A nanobody against a Pelagibacterium response regulator

The target was a response regulator from Pelagibacterium, possibly a single domain of it: MPRQYEDPTRECILVAEDEYLIALGLRQAVLDHGARPIGPFAQVDEALAVLDGRQRVDGAILDINIAGRPVFPVARRLEELGVTFVFATGYDHWTIPRGHAGVERFEKPIDPHAVVSGLLAQLRACAPRGAERERPA

The starting nanobody, numbered sequentially along its chain, was: QVQLVESGGGLVQAGGSLRLSCAASGITFSNVFMGWYRQAPGKERELVAGIYIGDGDTYYADSVKGRFTISRDNAKNTVYLQMNSLKPEDTAVYYCAAGRNRYSRKPYWGQGTQVTVSS

Backbone model:
Amino acid sequence: MPRQYEDPTRECILVAEDEYLIALGLRQAVLDHGARPIGPFAQVDEALAVLDGRQRVDGAILDINIAGRPVFPVARRLEELGVTFVFATGYDHWTIPRGHAGVERFEKPIDPHAVVSGLLAQLRACAPRGAERERPA
Amino acid sequence: QVQLVESGGGLVQAGGSLRLSCAASGITFSNVFMGWYRQAPGKERELVAGIYIGDGDTYYADSVKGRFTISRDNAKNTVYLQMNSLKPEDTAVYYCAAGRNRYSRKPYWGQGTQVTVSS
Repeated sequence: MPRQYEDPTRECILVAEDEYLIALGLRQAVLDHGARPIGPFAQVDEALAVLDGRQRVDGAILDINIAGRPVFPVARRLEELGVTFVFATGYDHWTIPRGHAGVERFEKPIDPHAVVSGLLAQLRACAPRGAERERPA
Repeated sequence: QVQLVESGGGLVQAGGSLRLSCAASGITFSNVFMGWYRQAPGKERELVAGIYIGDGDTYYADSVKGRFTISRDNAKNTVYLQMNSLKPEDTAVYYCAAGRNRYSRKPYWGQGTQVTVSS
């Protein structure tokens, strides 16, 4: 198997995107990288319901505008849960709030494989580390 | 008020076995990932084994597959790490952690327990 991983647990990646072709592309890219897509969700409330439920979510890909609503309530919930995410948008017509300025953003034209690869790299790098997140000496 | 308390560390000869325990309090054993991390001197902390309490899926780092087994006792809010065929390279402080998933940026940590494997 060309993408055989040593870790049998596939990452569960939430996708919030309301544009059909972008959503399909992101979903397929998640599958191609050996991970499990959750969604895509075309509505902010659907994504929030999943985050508040029992579904495992390891990371997320968010379009900034979902069906005319800003995605930032979803981003805030992900931060509260400690879940890494990236923004992937076909247009950058929203100002990203300062609280999310450090979140990686992929802009038009969207390359779904670059987005997913970037997120997965961050997930694996974000595993807790001794120097920054451990008990003080 | 989350607390994670590790026990079971110690000194053991290569090829021996140890069982670590992590008793959790202040956490609902449902949608949570419990992991064992280790940190050797001069190295970064790494995840070696973990379990998603909700669905029971497990994770093992390649370096410990086939030698370490993670398990849980939900009635006691406790996870265990059975460590067999220990090698000197397994020498480290072992930490229990609890988070939403194995990539959690802000997990709760235990105080750690030393495991020393001698030749």

Every structure and binding effect described here is a computational prediction, not a measurement.

The first mutant changed the binder's arginine 102 to leucine and tyrosine 103 to tryptophan, both in CDR3. It was predicted to bind far more weakly than the starting design. Arg102 had formed a salt bridge with the target's Glu11 and a hydrogen bond to the backbone of Thr9, while Tyr103 had hydrogen-bonded to Glu11 and packed against Asp58 and Leu123. No reliable pose emerged, perhaps because Glu11 lost both a positive charge and a hydroxyl partner.

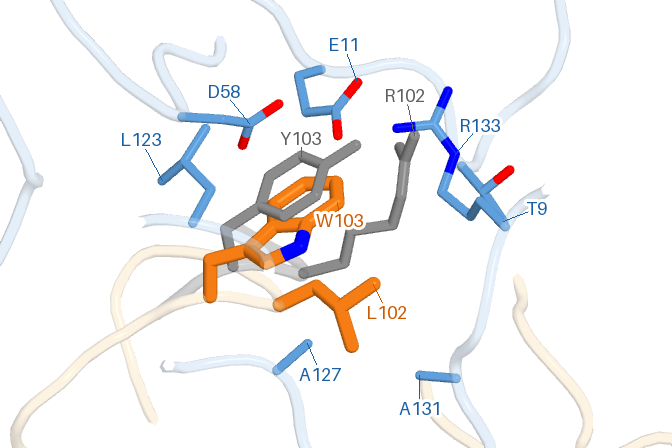
Arginine 102 to leucine and tyrosine 103 to tryptophan near the target's Thr9, Glu11, Asp58 and Leu123, with old side chains gray, new ones orange and target residues blue. Each close-up shows one of several predicted models, with close polar atoms joined by dashes; the description keeps to bonds found in a majority of the models.

With arginine 100 changed to tyrosine and proline 107 to alanine in CDR3, predicted affinity rose. Tyr100 kept the arginine's hydrogen bond to the backbone of the target's Gln55 and added packing against Val57, Leu81 and Val83, a hydrophobic patch likely to suit a ring better than a charge. Ala107 only grazed the target, and the binder's Ser104 gained a hydrogen bond to the Leu81 backbone. Both substitutions were kept, their separate contributions unknown.

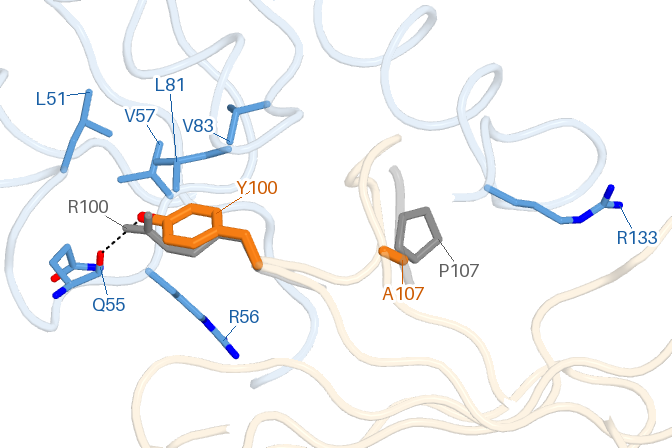
Arginine 100 to tyrosine and proline 107 to alanine, with the target's Gln55, Val57, Leu81 and Val83.

For the mutant with tyrosine 103 to valine and alanine 107 to asparagine, computed affinity sank far below that of the best design so far. It could not be placed on the target with confidence. Ala107 had made little contact, so suspicion fell on valine, which lacks the tyrosine's reach and its hydroxyl for the target's Glu11.

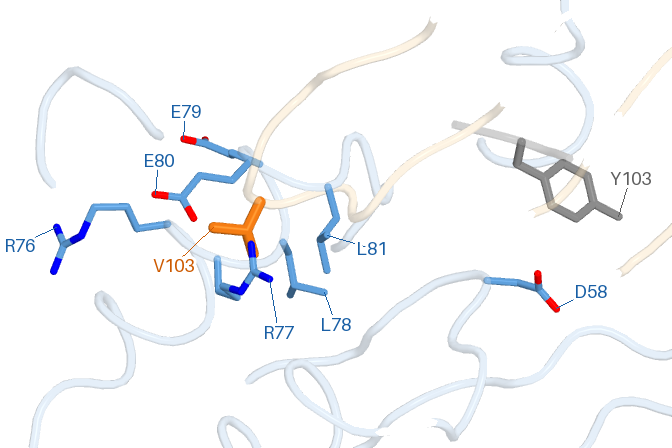
Tyrosine 103 to valine, laid onto the earlier pose, with the target's Asp58 and Arg76 through Leu81.

Changing serine 30 to proline in CDR1 and alanine 107 to lysine gave a mutant predicted to bind more tightly. Ser30 had only brushed the target's Arg54, whereas Pro30 packed against Asp52, and Lys107 found no lasting partner. The pose shifted, adding a salt bridge from the binder's framework Glu44 to the target's Arg129 and a hydrogen bond from the binder's Arg105 to Thr84. The gain may have come from this reseating, and both substitutions were carried forward.

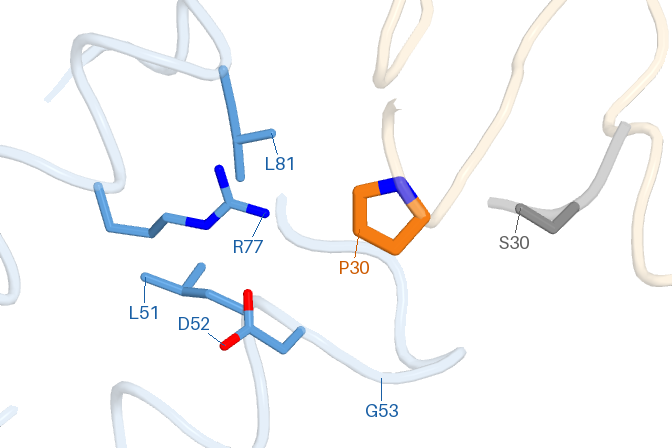
Serine 30 to proline near the target's Leu51, Asp52 and Gly53, with the old binder laid onto the new pose.

With phenylalanine 29 to tyrosine, valine 32 to phenylalanine, glycine 54 to leucine and lysine 106 to arginine introduced, modelled affinity rose. Tyr29 turned a glancing contact with the target's Leu81 into packing, and Leu54, in CDR2, gained a contact with the target's Arg54. Lys106 had rested only on Gly82, but Arg106 also lay along Glu80 and Leu81 and hydrogen-bonded to the Glu79 backbone, as its broad guanidinium group is well suited to do. Phe32, like the valine, made no steady contact. The binder's Tyr100 moved its hydrogen bond to the target's Leu51 backbone. All four substitutions joined the best design so far, and none could be credited alone.

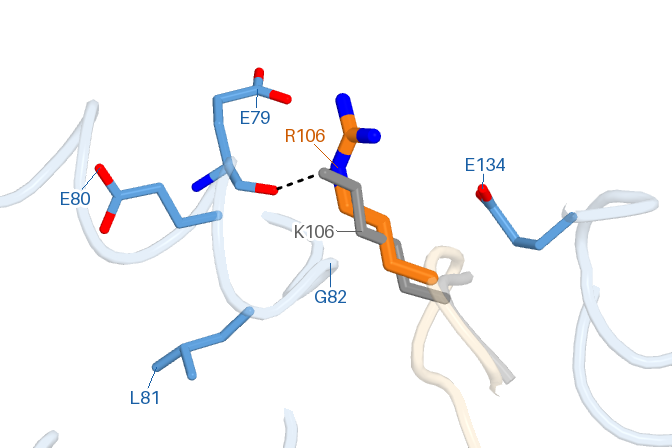
Lysine 106 to arginine beside the target's Glu79, Glu80, Leu81 and Gly82.

The next mutant combined tyrosine 29 to alanine, aspartate 55 to histidine, tyrosine 100 to methionine and tyrosine 103 to isoleucine. Its computed affinity dropped far below that of the best design so far. The binder took a different pose, with Ala29 and Met100 leaving the target's Leu81 for the region around Pro128. Ile103 still touched Glu11 but could not hydrogen-bond to it, and His55 packed on Arg56. Losing three rings probably removed much of what had fixed the orientation.

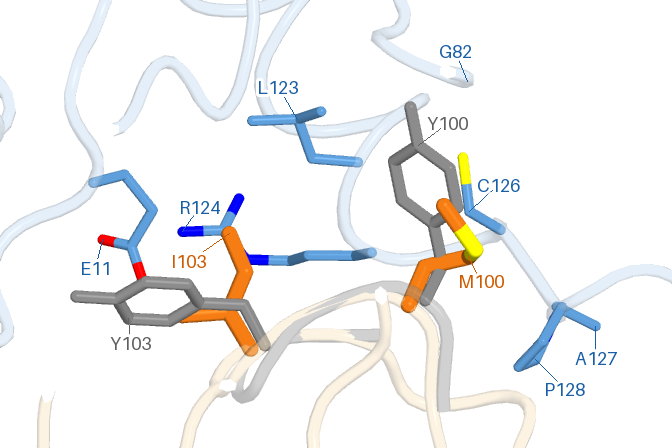
Tyrosine 103 to isoleucine and tyrosine 100 to methionine near the target's Glu11, Leu123 and Pro128, with the old binder laid onto the new pose.

A mutant with tyrosine 59 to serine in CDR2 and tyrosine 100 to valine was predicted to bind far more weakly. Ser59 gave up only a marginal contact with the target's Thr9. Val100 retained Leu81 but lost Val57, Val83 and the hydrogen bond to Leu51, suggesting that hydrophobicity without reach was insufficient. The pose shifted, and the binder's framework Leu47 lost a backbone hydrogen bond to the target's Pro128.

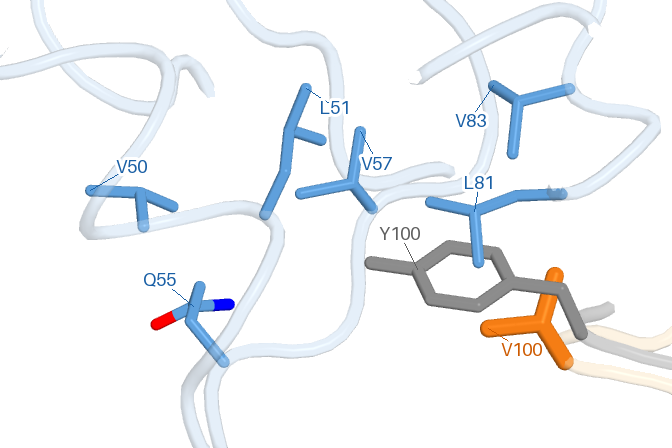
Tyrosine 100 to valine among the target's Leu51, Val57, Leu81 and Val83.

With asparagine 31 to tyrosine, tyrosine 52 to phenylalanine, leucine 54 to isoleucine and tyrosine 59 to phenylalanine, predicted affinity fell steeply. Phe52 still packed on the target's Arg56 but, lacking a hydroxyl, lost the hydrogen bond to Asp58, a plausible cost. Tyr31 made no steady contact, Ile54 kept the contact with Arg54, and Phe59 packed on Thr9. In the shifted pose the binder's Tyr29 traded the target's Leu81 for backbone hydrogen bonds to Leu51 and Asp52.

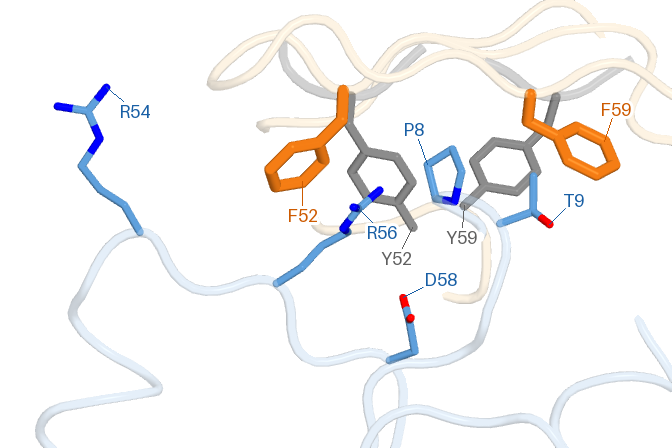
Tyrosine 52 and tyrosine 59, each to phenylalanine, near the target's Thr9, Arg56 and Asp58.

The computed affinity of the mutant with proline 30 to valine and arginine 105 to tryptophan sank below that of the best design so far. Val30 preserved the proline's packing on the target's Gly53 and Arg54. Arg105, however, had made a salt bridge with Glu132, hydrogen bonds to Thr84 and the Gly82 backbone, and a contact with Cys126, and the neutral, bulky Trp105 kept none of them. The pose also shifted, bringing the binder's Arg102 near the like charge of the target's Arg56.

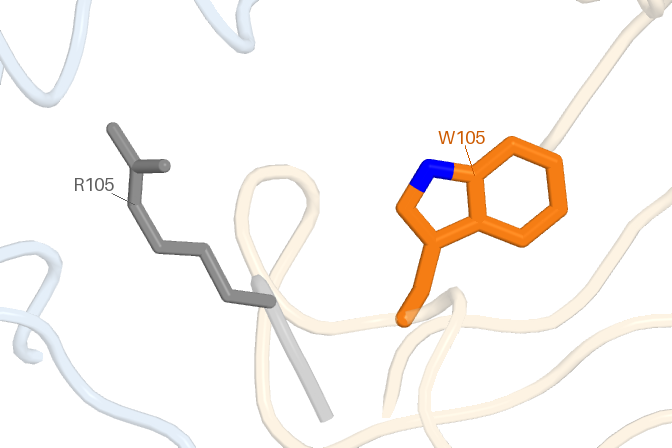
Arginine 105 to tryptophan, with the old binder laid onto the new pose and no target residue close enough to draw.

Changing tyrosine 29 to leucine and tyrosine 108 to valine gave a mutant expected to bind more weakly. Leu29 merely skimmed the target's Arg77 and Leu81, where the tyrosine had packed on Leu81, and neither residue at binder position 108 held a contact. The binder's Leu47 again lost its bond to the target's Pro128, a distant effect that the local contacts did not explain.

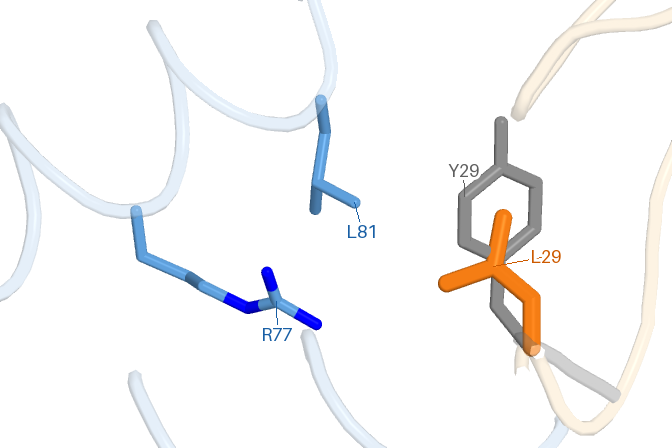
Tyrosine 29 to leucine near the target's Arg77 and Leu81.

With tyrosine 29 to phenylalanine and tyrosine 100 to leucine introduced, modelled affinity fell sharply. No dependable pose was found. Both tyrosines had packed on the target's Leu81, but earlier designs had tolerated Phe29, so the likelier cause was Leu100, which offered neither the ring nor the hydroxyl.

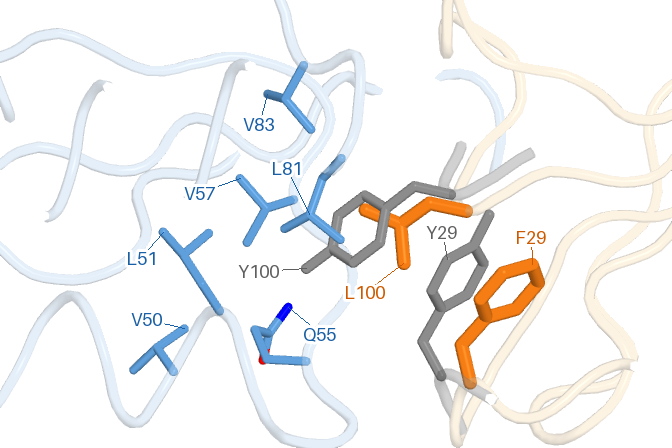
Tyrosine 100 to leucine and tyrosine 29 to phenylalanine, with the target's Leu51, Val57, Leu81 and Val83.

For tyrosine 100 to arginine together with tyrosine 103 to proline, predicted affinity lay far below that of the best design so far. The pose was unresolved. Arginine had served at position 100 in the starting design, but with Tyr103 present. Here the ring on the target's Val57, Leu81 and Val83 and the ring at Glu11 were both gone, and proline may also have distorted CDR3.

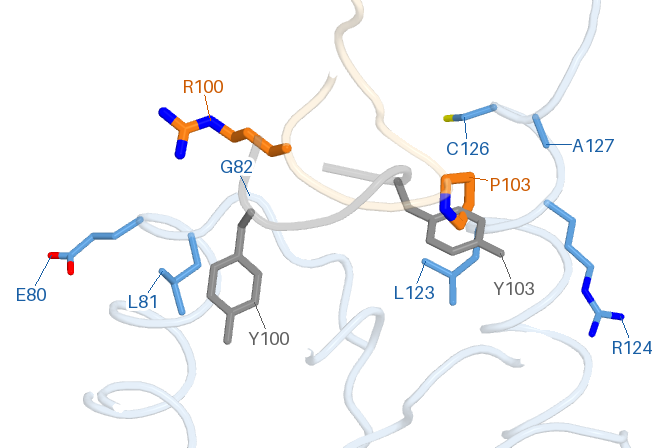
Tyrosine 103 to proline and tyrosine 100 to arginine, with the target's Leu81, Gly82, Leu123 and Ala127.

A mutant carrying proline 30 to arginine, asparagine 31 to histidine, aspartate 57 to threonine and tyrosine 108 to aspartate was predicted to bind far more weakly. Arg30 gained hydrogen bonds to the target's backbone from Leu51 to Gly53, while His31 and Asp108 had no steady partners. Thr57 stayed on the target's Pro8 but lost the aspartate's salt bridge with Arg56, and the binder's Tyr29 left the target's Leu81. These losses may have outweighed the new bonds.

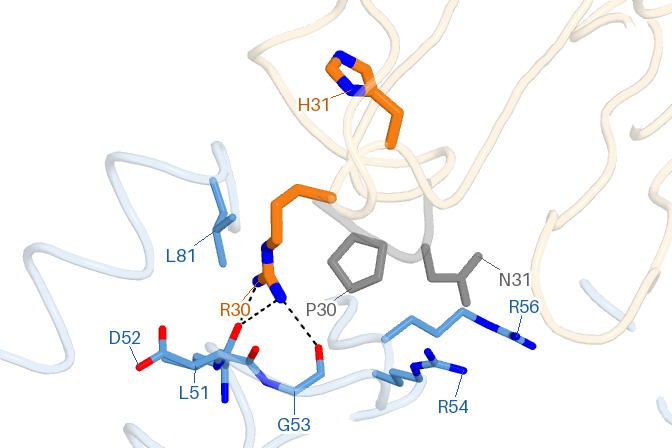
Proline 30 to arginine and asparagine 31 to histidine beside the target's Leu51, Asp52, Gly53 and Arg54.

With proline 30 to serine, leucine 54 to glycine, arginine 106 to tyrosine and lysine 107 to proline, computed affinity fell a long way. Ser30 kept the target's Arg54 but lost Gly53, and the binder's Gly54 had no side chain to pack. Tyr106 retained only the target's Gly82, giving up Glu79, Glu80 and Leu81, while position 107 stayed peripheral. The pose shifted, possibly because contacts thinned in all three binding loops at once.

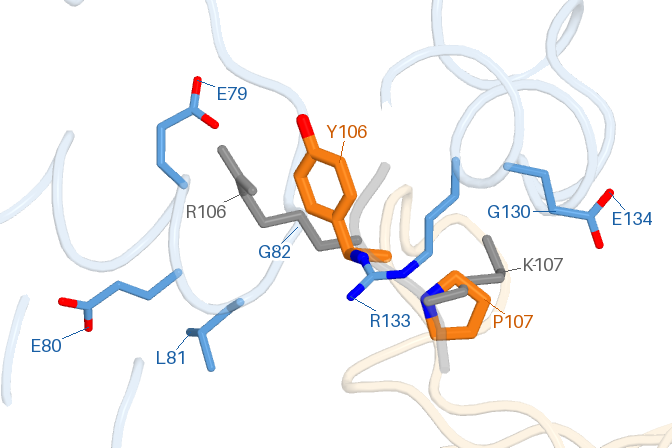
Arginine 106 to tyrosine and lysine 107 to proline, with the target's Glu79 through Gly82, Arg133 and Glu134.

The mutant with tyrosine 100 to lysine, tyrosine 103 to glutamate, arginine 106 to tyrosine and lysine 107 to aspartate had a predicted affinity far below that of the best design so far. It yielded no trustworthy pose. In the earlier arrangement, Lys100 would have brought a charge to the hydrophobic patch and Glu103 would have faced the target's acidic Glu11 and Asp58, both plausible liabilities.

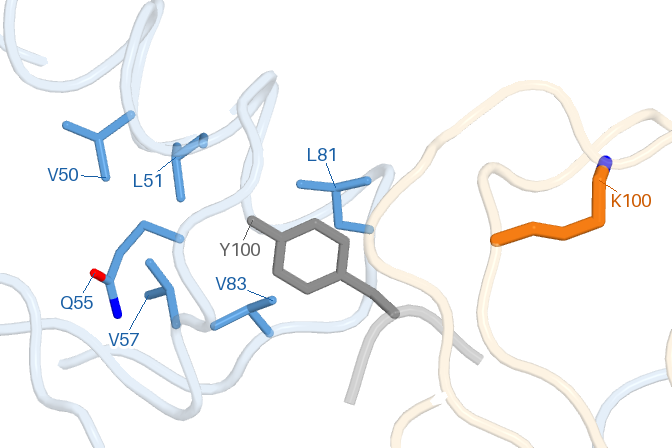
Tyrosine 100 to lysine, laid onto the earlier pose, among the target's Leu51, Val57, Leu81 and Val83.

The best design overall was the fifth mutant, predicted to bind far more tightly than the start, with a confidently modelled interface. It had acquired Tyr29, Pro30, Phe32, Leu54, Tyr100, Arg106 and Lys107.

Its sequence was: QVQLVESGGGLVQAGGSLRLSCAASGITYPNFFMGWYRQAPGKERELVAGIYILDGDTYYADSVKGRFTISRDNAKNTVYLQMNSLKPEDTAVYYCAAGYNRYSRRKYWGQGTQVTVSS

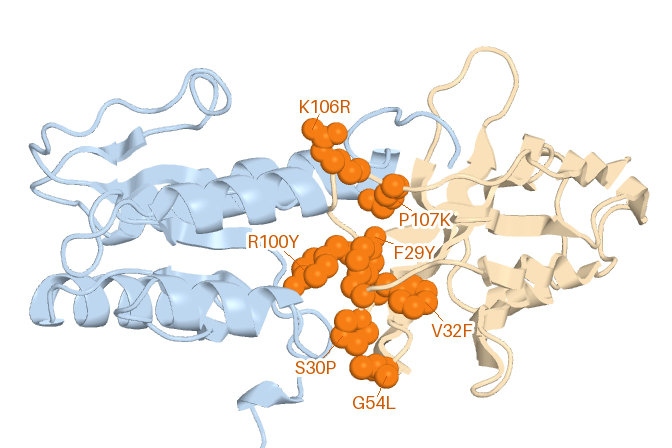
The whole final complex, with the target pale blue, the binder pale orange and side chains that differ from the start as orange spheres.

The predictions favored a binder anchored by two CDR3 tyrosines, Tyr100 on the target's Val57, Leu81 and Val83, and Tyr103 between Glu11, Asp58 and Leu123. Beside them they favored arginines, at 105 for the target's Thr84 and Glu132 and at 106 for the stretch from Glu79 to Gly82. In CDR2 they favored the Tyr52 hydroxyl for the target's Asp58 and the Asp57 carboxylate for Arg56, with Tyr29, Pro30 and Leu54 adding packing on the target's Leu81, Gly53 and Arg54. Since substitutions always came in groups, these preferences remain inferences. The predictions argued most consistently against aliphatic or charged replacements for either anchoring tyrosine, and also against giving up salt bridges or hydroxyl bonds for contacts at the rim.